# A minibinder on the strands and loops of a cupin

The surface covered by this binder was a patch of β-strands, bordered by loops and a short helical turn, on a cupin domain-containing protein from Gammaproteobacteria. It mixed exposed aliphatic side chains with charged and polar groups. All structures and binding effects described here were predicted by a model, and none was measured.

Target sequence: MPVKHIFSFDSLQNQAGQSVTAPAEVMLGGNPVTTDWPAFDSADGRVSIGIWESEEYHKIKQHPNEMEYCYILEGTVRISDKEGNSQEFSQGQAFIVQPGFDGVWESLGKVRKHYIICQCN

Starting binder, 89 residues: GEGERERIREEARRVLEEVLEMMSGDPELAEIVKSVMLKVIRREPEAALRFLRELREEPLTAEEIYWAVLDFVAAVVRARPGYDRRWSR

Backbone model:
Amino acid sequence: MPVKHIFSFDSLQNQAGQSVTAPAEVMLGGNPVTTDWPAFDSADGRVSIGIWESEEYHKIKQHPNEMEYCYILEGTVRISDKEGNSQEFSQGQAFIVQPGFDGVWESLGKVRKHYIICQCN
Amino acid sequence: GEGERERIREEARRVLEEVLEMMSGDPELAEIVKSVMLKVIRREPEAALRFLRELREEPLTAEEIYWAVLDFVAAVVRARPGYDRRWSR
Repeated sequence: MPVKHIFSFDSLQNQAGQSVTAPAEVMLGGNPVTTDWPAFDSADGRVSIGIWESEEYHKIKQHPNEMEYCYILEGTVRISDKEGNSQEFSQGQAFIVQPGFDGVWESLGKVRKHYIICQCN
Repeated sequence: GEGERERIREEARRVLEEVLEMMSGDPELAEIVKSVMLKVIRREPEAALRFLRELREEPLTAEEIYWAVLDFVAAVVRARPGYDRRWSR
């Protein structure tokens, strides 16, 4: 029996997910179509949690007022800012995109992640 | 009308070529800027033209132009009616 106040991400594994197509204007390369499996969205819209998956996917990424926690389940991400800093994260690694981030997200081939996005304004 | 918007697109493309010549020292960044701005010109020609004219008048490096363009494009997309927050994921 499912527990009323406990949600397992395993319940998402058999769902088709939601296709999301990024606008062509923000794409720097790769496939603009990604898949989203929402796990939680707060009633006030300030918190979103789920699973996200892309193929090769290179785009402009801005988080003016949002924090995003990423845990990489599969693949490699390169994240770069306008100061020339660049870091790669692979399966089993986690990182935070902090509010004020202005840069580029690169999925280097297939990437799957857990995400937590919080409005911080 | 559409005829006026197409004339604006033509002018924006001309100004874009001037901006791209300012980026002659970094052809890889220039190609990215060209690709992105042509897409914005198609959809938002008036905003693109205003932006490109302002950008042309500043003594910017190729890298400064590149980031200014990326910031502009993200702002245009974020302001779009029907903006989907999942696009930022």

At the start, the binder's fourth helix lay across target Val26, Leu28, Ile60 and Gln62, while its second helix touched target Ala24 and Glu25. Its C-terminal tail ran beside target Lys59 and Lys61 and reached target Asp36. Each round made several swaps in the baseline, the best design so far. Below, target residues are always marked as such, and all others belong to the binder.

## Round 1

Trp67 to Glu, Arg78 to Thr and Arg80 to Met came out far behind in the prediction. The variant could not be placed reliably, so only the old contacts offered clues. Trp67 had rested against target Asp81, Lys82, Gly103 and Val104, Arg78 had hydrogen-bonded to the target Gln62 backbone, and Arg80 had paired with target Glu25.

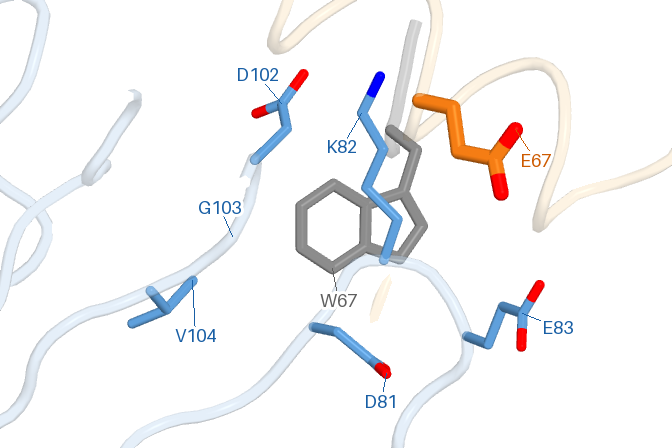
Trp67 to Glu near target Asp81, Lys82 and Val104, with the old side chain gray, the new one orange and target residues blue. The close-ups each come from a single predicted structure, whose polar contacts are dashed; a bond that most other predictions lack is treated as absent in the text.

## Round 2

Lys39 to Leu, Val73 to Thr, Arg78 to Gln and Arg86 to Asn were together far inferior by the score. Again no dependable complex emerged. The swaps spanned both contacting helices and the tail, where Arg86 had hydrogen-bonded to target Gln18, so the damage could not be localized.

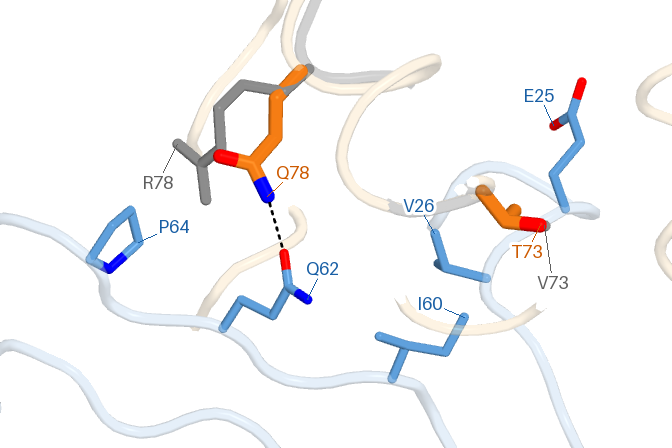
Val73 to Thr and Arg78 to Gln, with target Glu25, Ile60, Gln62 and Pro64.

## Round 3

With Lys39 to Gln and Leu70 to Asn, the design fell far behind in the prediction, and its position on the target was uncertain. Lys39 had lain against target Ala24 and Glu25, and Leu70 against target Leu28 and Ile60. A polar amide plausibly suited that greasy pair poorly.

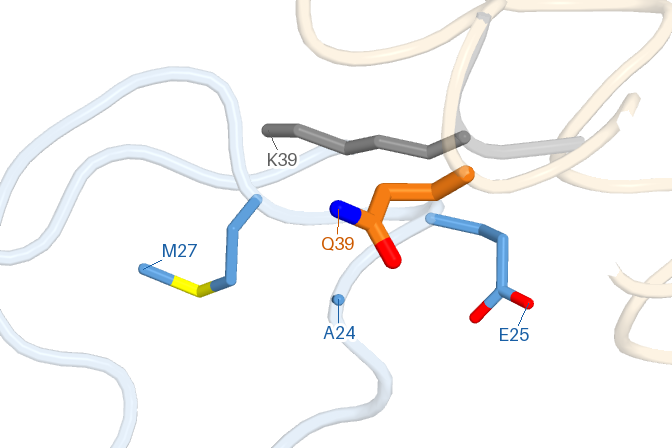
Lys39 to Gln beside target Ala24, Glu25 and Met27.

## Round 4

Glu31 to Pro, Asp71 to Ser and Ser88 to Ala came out ahead in the prediction and formed the new baseline. Asp71 had made a salt bridge with target Lys82 but sat close to the like-charged target Asp102. Ser71 hydrogen-bonded to that aspartate instead, so relief of repulsion was a likely, though not isolated, explanation. Ala88 kept the backbone hydrogen bonds to target Lys59 and Lys61, and position 31 had no steady target contact either way.

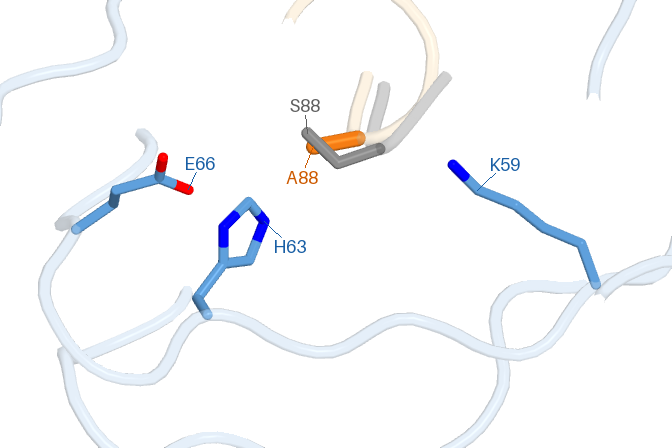
Ser88 to Ala near target Lys59, His63 and Glu66.

## Round 5

Trp67 to Tyr with Arg78 to Ile proved far inferior by the score. The smaller ring at 67 retained only target Lys82, losing target Asp81, Gly103 and Val104, which suggested that the indole's breadth mattered. Ile78 leaned on target Gln62 and Pro64 but could not make arginine's hydrogen bond.

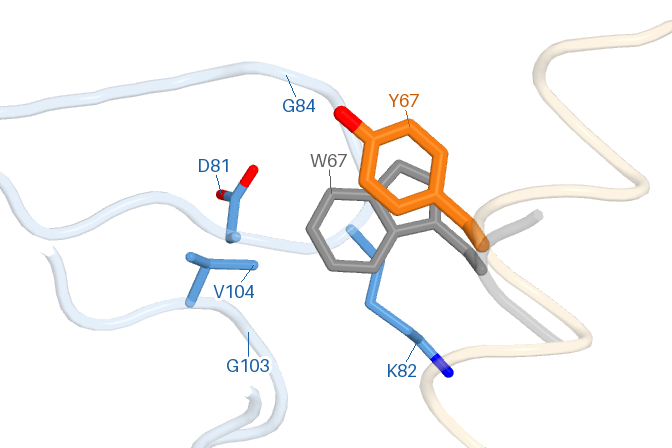
Trp67 to Tyr among target Asp81, Lys82, Gly103 and Val104.

## Round 6

Arg78 to Pro and Arg80 to Met left the design far behind in the prediction. Pro78 lost steady contact with the target and, lacking a backbone NH, may have distorted the fourth helix. Met80 touched target Glu25 without pairing with its charge, a role that Arg43 took over.

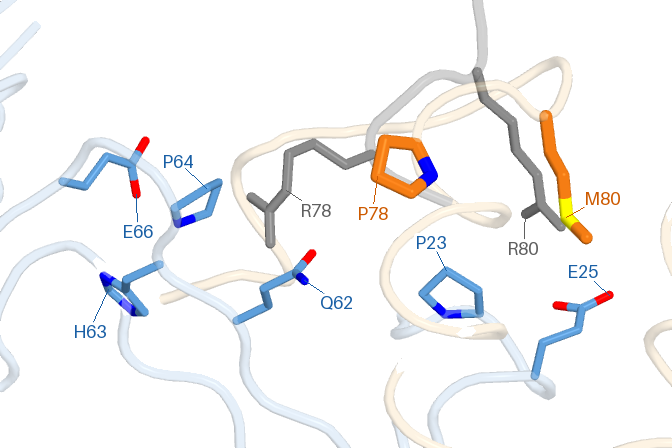
Arg78 to Pro and Arg80 to Met, with target Glu25, Gln62 and Pro64.

## Round 7

Leu70 to Val, Val73 to Ala, Ala75 to Arg and Arg86 to Lys were inferior by the score. Val70 no longer reached target Leu28, and Ala73 only grazed target Glu25, Val26 and Ile60, so thinner packing was a plausible cause. Lys86 stayed against target Val20 but lost the hydrogen bond to target Gln18. Arg75, like the alanine before it, merely brushed target Gln62.

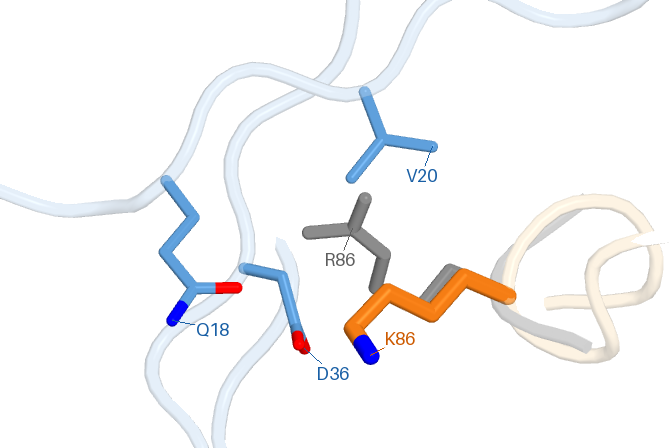
Arg86 to Lys near target Gln18, Val20 and Asp36.

## Round 8

The pairing of Leu70 to Ala and Ala88 to Arg came out far behind in the prediction. No trustworthy arrangement was found. Alanine was probably too short to cover target Leu28 and Ile60, while arginine brought bulk and positive charge to a position whose backbone had bonded to target Lys59 and Lys61.

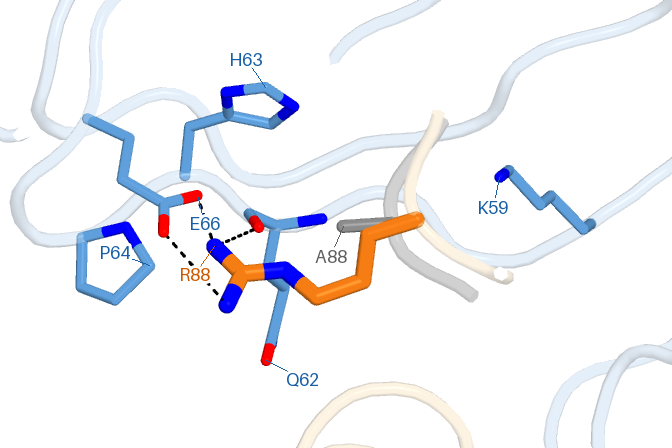
Ala88 to Arg near target Lys59, Gln62 and Glu66.

## Round 9

Arg43 to Asn and Leu70 to Gly gave a design far inferior by the score. Asn43 gained a hydrogen bond to target Glu25, which arginine had hardly reached, but Gly70 left target Leu28 and scarcely met target Ile60. The added polar contact apparently could not repay the lost hydrophobic side chain.

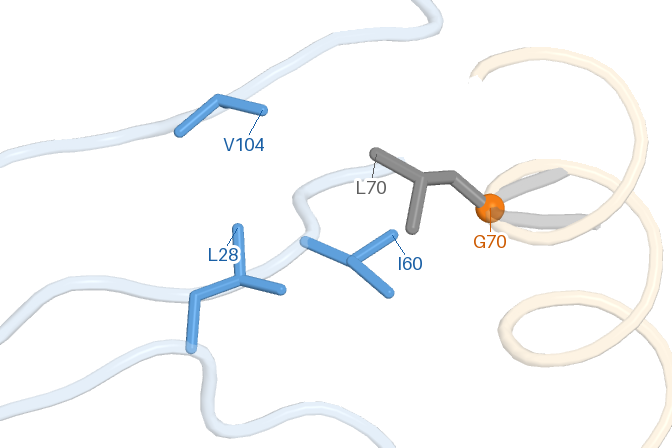
Leu70 to Gly opposite target Leu28, Ile60 and Val104.

## Round 10

Glu58 to Arg and Gly82 to Asp were superior by the score, and both entered the baseline. These loop positions had no steady target contact before or after, so the contacts did not explain the gain.

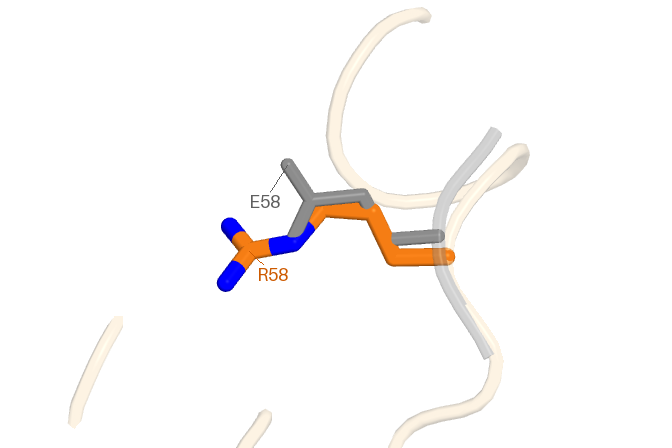
Glu58 to Arg, with no target residue near enough to draw.

## Round 11

Gly25 to Ser with Ala74 to Gly moved ahead in the prediction and was carried forward. Loop position 25 made no steady target contact. Ala74 had pressed on target Gln62, whereas Gly74 only skimmed it and target Ile60, and the Ala75 backbone gained a hydrogen bond to that glutamine. Removing the methyl group may have made room for this bond.

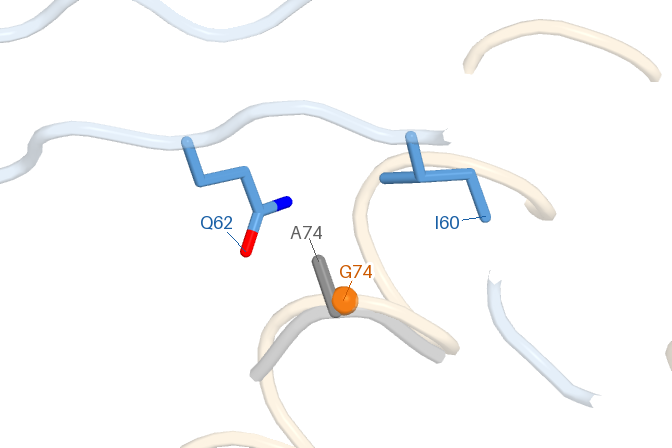
Ala74 to Gly beside target Ile60 and Gln62.

## Round 12

Leu70 to Ala, Arg85 to Asp, Arg86 to Trp and Arg89 to Gln finished far behind in the prediction. Ala70 lost target Leu28, and neither Asp85 nor Trp86 held the target steadily. Gone were the salt bridges from Arg85 to target Asp41 and from Arg89 to target Asp36 and Asp41, leaving Gln89 with a backbone bond to target Lys61. The tail had probably become a poor match for this acidic patch.

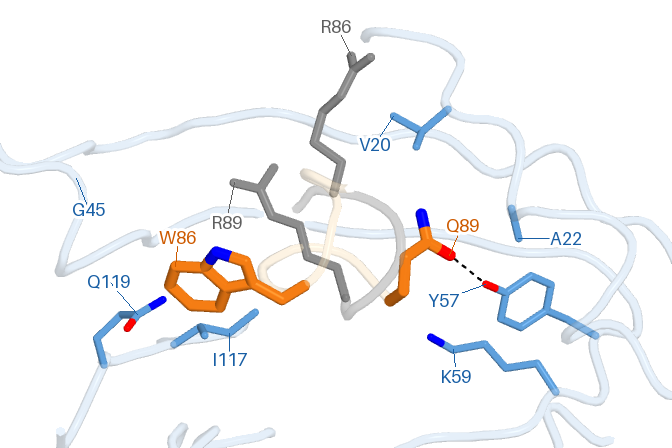
Arg89 to Gln and Arg86 to Trp, with target Val20, Tyr57, Lys59 and Ile117.

## Round 13

By the score, Val77 to Ala with Arg86 to Leu was far inferior. Ala77 all but withdrew from target Val26. Leu86 gave up target Gln18 and Val20 and lay against target Asp36, an awkward partner for a hydrocarbon. Trp87 and Ala88 also lost hydrogen bonds, to target Thr21 and Lys61 respectively, suggesting a looser tail.

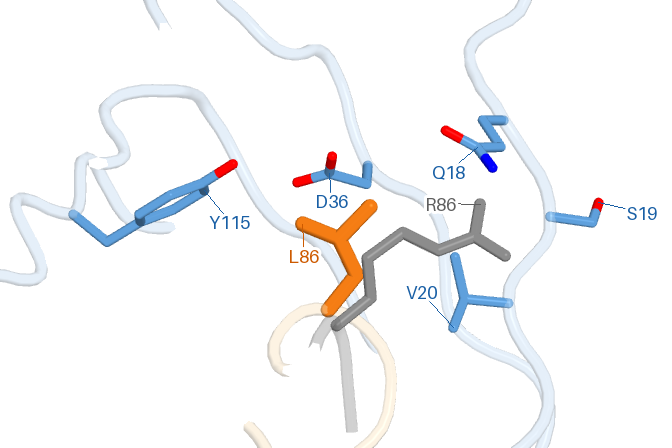
Arg86 to Leu near target Gln18, Val20 and Asp36.

## Round 14

Gly74 to Tyr, Arg86 to Ile, Ala88 to Gln and Arg89 to Asn came out far behind in the prediction. Tyr74 sat against target Ile60 and Gln62, and the Ala75 bond to that glutamine vanished, consistent with crowding. Ile86 lost the bond to target Gln18, while Gln88 bonded through its backbone to target Lys59 and Lys61. Asn89 exchanged arginine's salt bridges for a hydrogen bond to target Lys113.

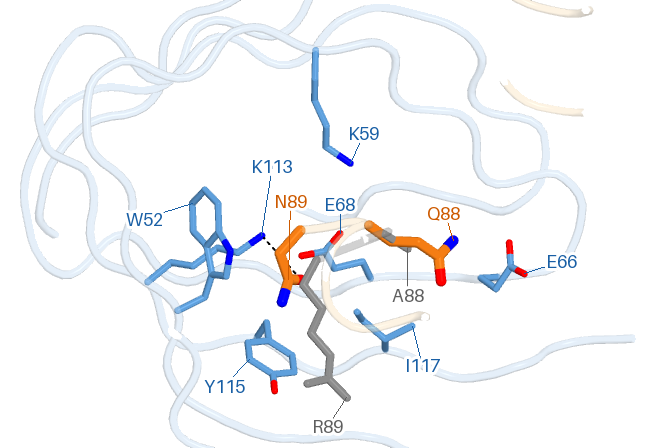
Arg89 to Asn and Ala88 to Gln, with target Trp52, Lys59, Lys113 and Tyr115.

## Round 15

Leu70 to Met and Val73 to Ile were far inferior by the score. Met70 still met target Leu28 and Ile60, and Ile73 still met target Glu25 and Ile60. The only loss was Arg89's contact with target Trp52, which hardly explained so large a drop. Exact shape may have mattered as well as hydrophobicity.

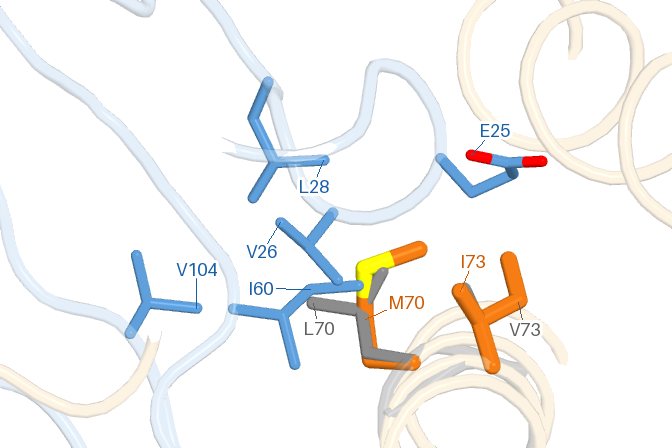
Leu70 to Met and Val73 to Ile against target Glu25, Leu28 and Ile60.

## Round 16

Val73 to Thr and Arg78 to Leu came out about level in the prediction, and the baseline stayed. Threonine, close to valine in shape, kept target Glu25 and Ile60. Leu78 rested on target Pro64 as arginine had, so a positive charge there seemed dispensable in this setting.

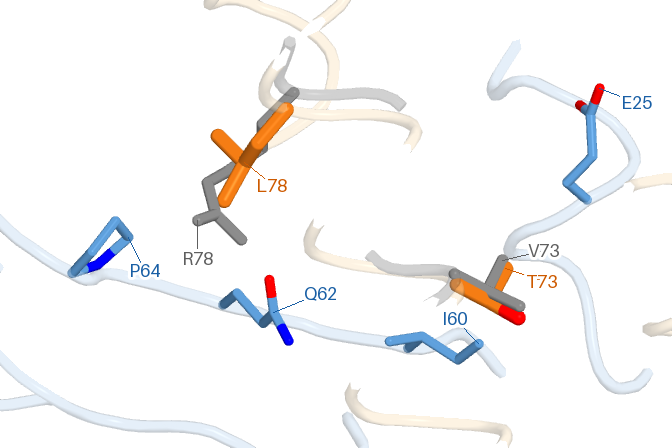
Arg78 to Leu and Val73 to Thr, with target Glu25, Ile60, Gln62 and Pro64.

## Round 17

Val36 to Ile, Val73 to Thr, Ala75 to Gln and Arg80 to Trp were superior by the score and became the baseline. Trp80 traded the salt bridge with target Glu25 for packing against that residue and target Pro23, a natural partner for an aromatic ring. Thr73 and Gln75 kept their predecessors' contacts, Ile36 stayed peripheral, and Arg78 regained its bond to the target Gln62 backbone. The indole was a plausible contributor but was never tested alone.

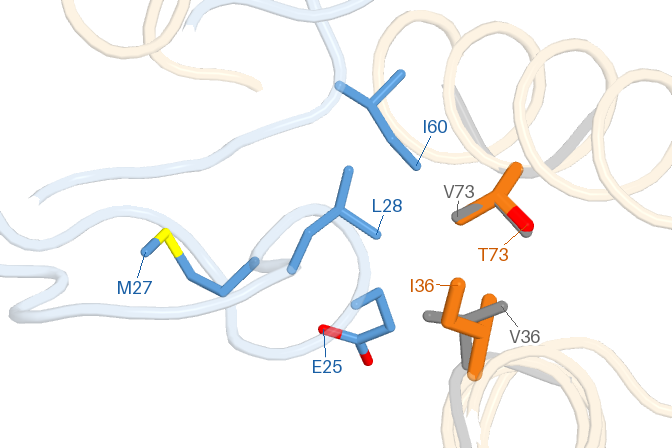
Val73 to Thr and Val36 to Ile near target Glu25, Met27, Leu28 and Ile60.

## Round 18

Val77 to Ile plus Arg89 to Glu landed far behind in the prediction. Ile77 kept target Val26 and added target Glu25, but Trp80 lost target Pro23. Glu89 forfeited arginine's salt bridges and put a negative charge close to target Asp36, making repulsion a likely factor. Arg86 also lost its bond to target Gln18.

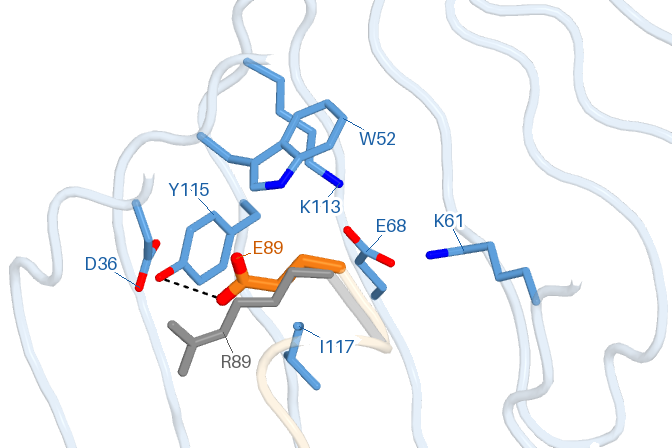
Arg89 to Glu near target Asp36, Lys113 and Tyr115.

## Round 19

Ala88 to Asn and Arg89 to His were roughly equal to the baseline by the score and were not kept. His89 made no salt bridges, but lay against target Trp52, Lys113 and Tyr115 and hydrogen-bonded to that lysine. Asn88 added bonds to target Lys59 and the target Gln62 backbone. Together these may have offset the lost charge pairs.

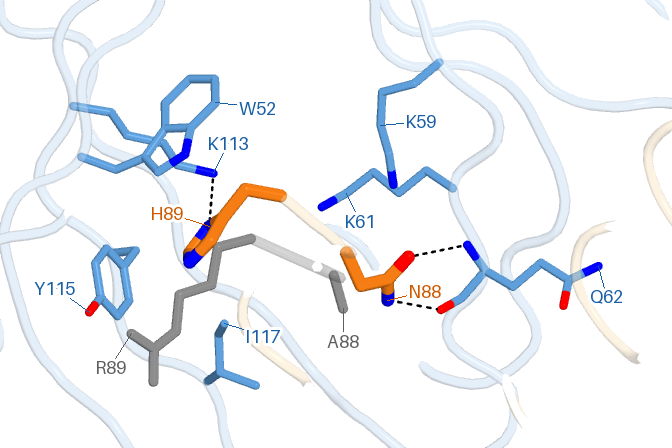
Arg89 to His and Ala88 to Asn, with target Trp52, Lys59, Gln62, Lys113 and Tyr115.

## The best design

The round 17 design was the best overall, far ahead of the start in the prediction and with a confidently modelled interface. It carried the swaps from rounds 4, 10, 11 and 17.

Final binder: GEGERERIREEARRVLEEVLEMMSSDPELAPIVKSIMLKVIRREPEAALRFLRELRERPLTAEEIYWAVLSFTGQVVRAWPDYDRRWAR

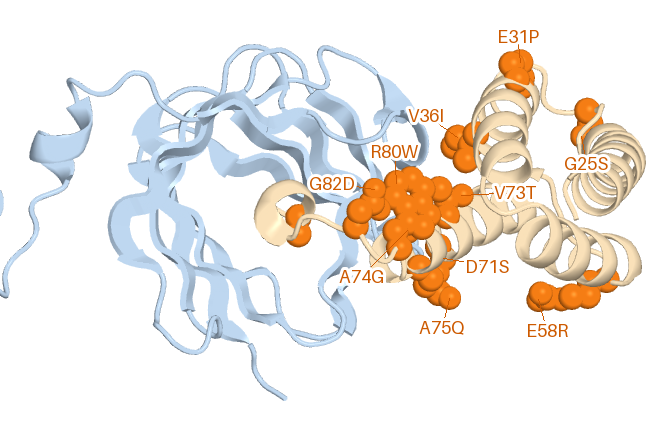
The final complex, with the target pale blue, the binder pale orange and side chains that differ from the start as orange spheres.

## What the predictions favored on this target

Because swaps came in groups, these preferences were inferences. On the fourth helix, the predictions favored closely fitted packing: Leu70 on target Leu28 and Ile60, valine or threonine at 73, Val77 on target Val26, and the broad Trp67 over target Lys82 and Val104. They also favored a small, neutral hydrogen-bonding residue at 71 beside target Asp102, glycine at 74 beside target Gln62, and tryptophan in the following loop at 80, against target Pro23. Position 78 accepted arginine or leucine on target Pro64, and Lys39 was best left on target Ala24 and Glu25.

In the tail, the predictions favored Arg85 and Arg89 toward target Asp36 and Asp41, Arg86 bonded to target Gln18, and backbone hydrogen bonds from positions 87 to 89 to target Lys59 and Lys61. Alanine served at 88, and Asn88 with His89 was a comparable alternative.

The predictions argued against replacing Leu70, Trp67 or Arg86, since every design that did so fell behind. They also disfavored resizing 73 or 77, bulk at 74, proline at 78, long side chains at 88, and acidic residues facing the target's aspartates.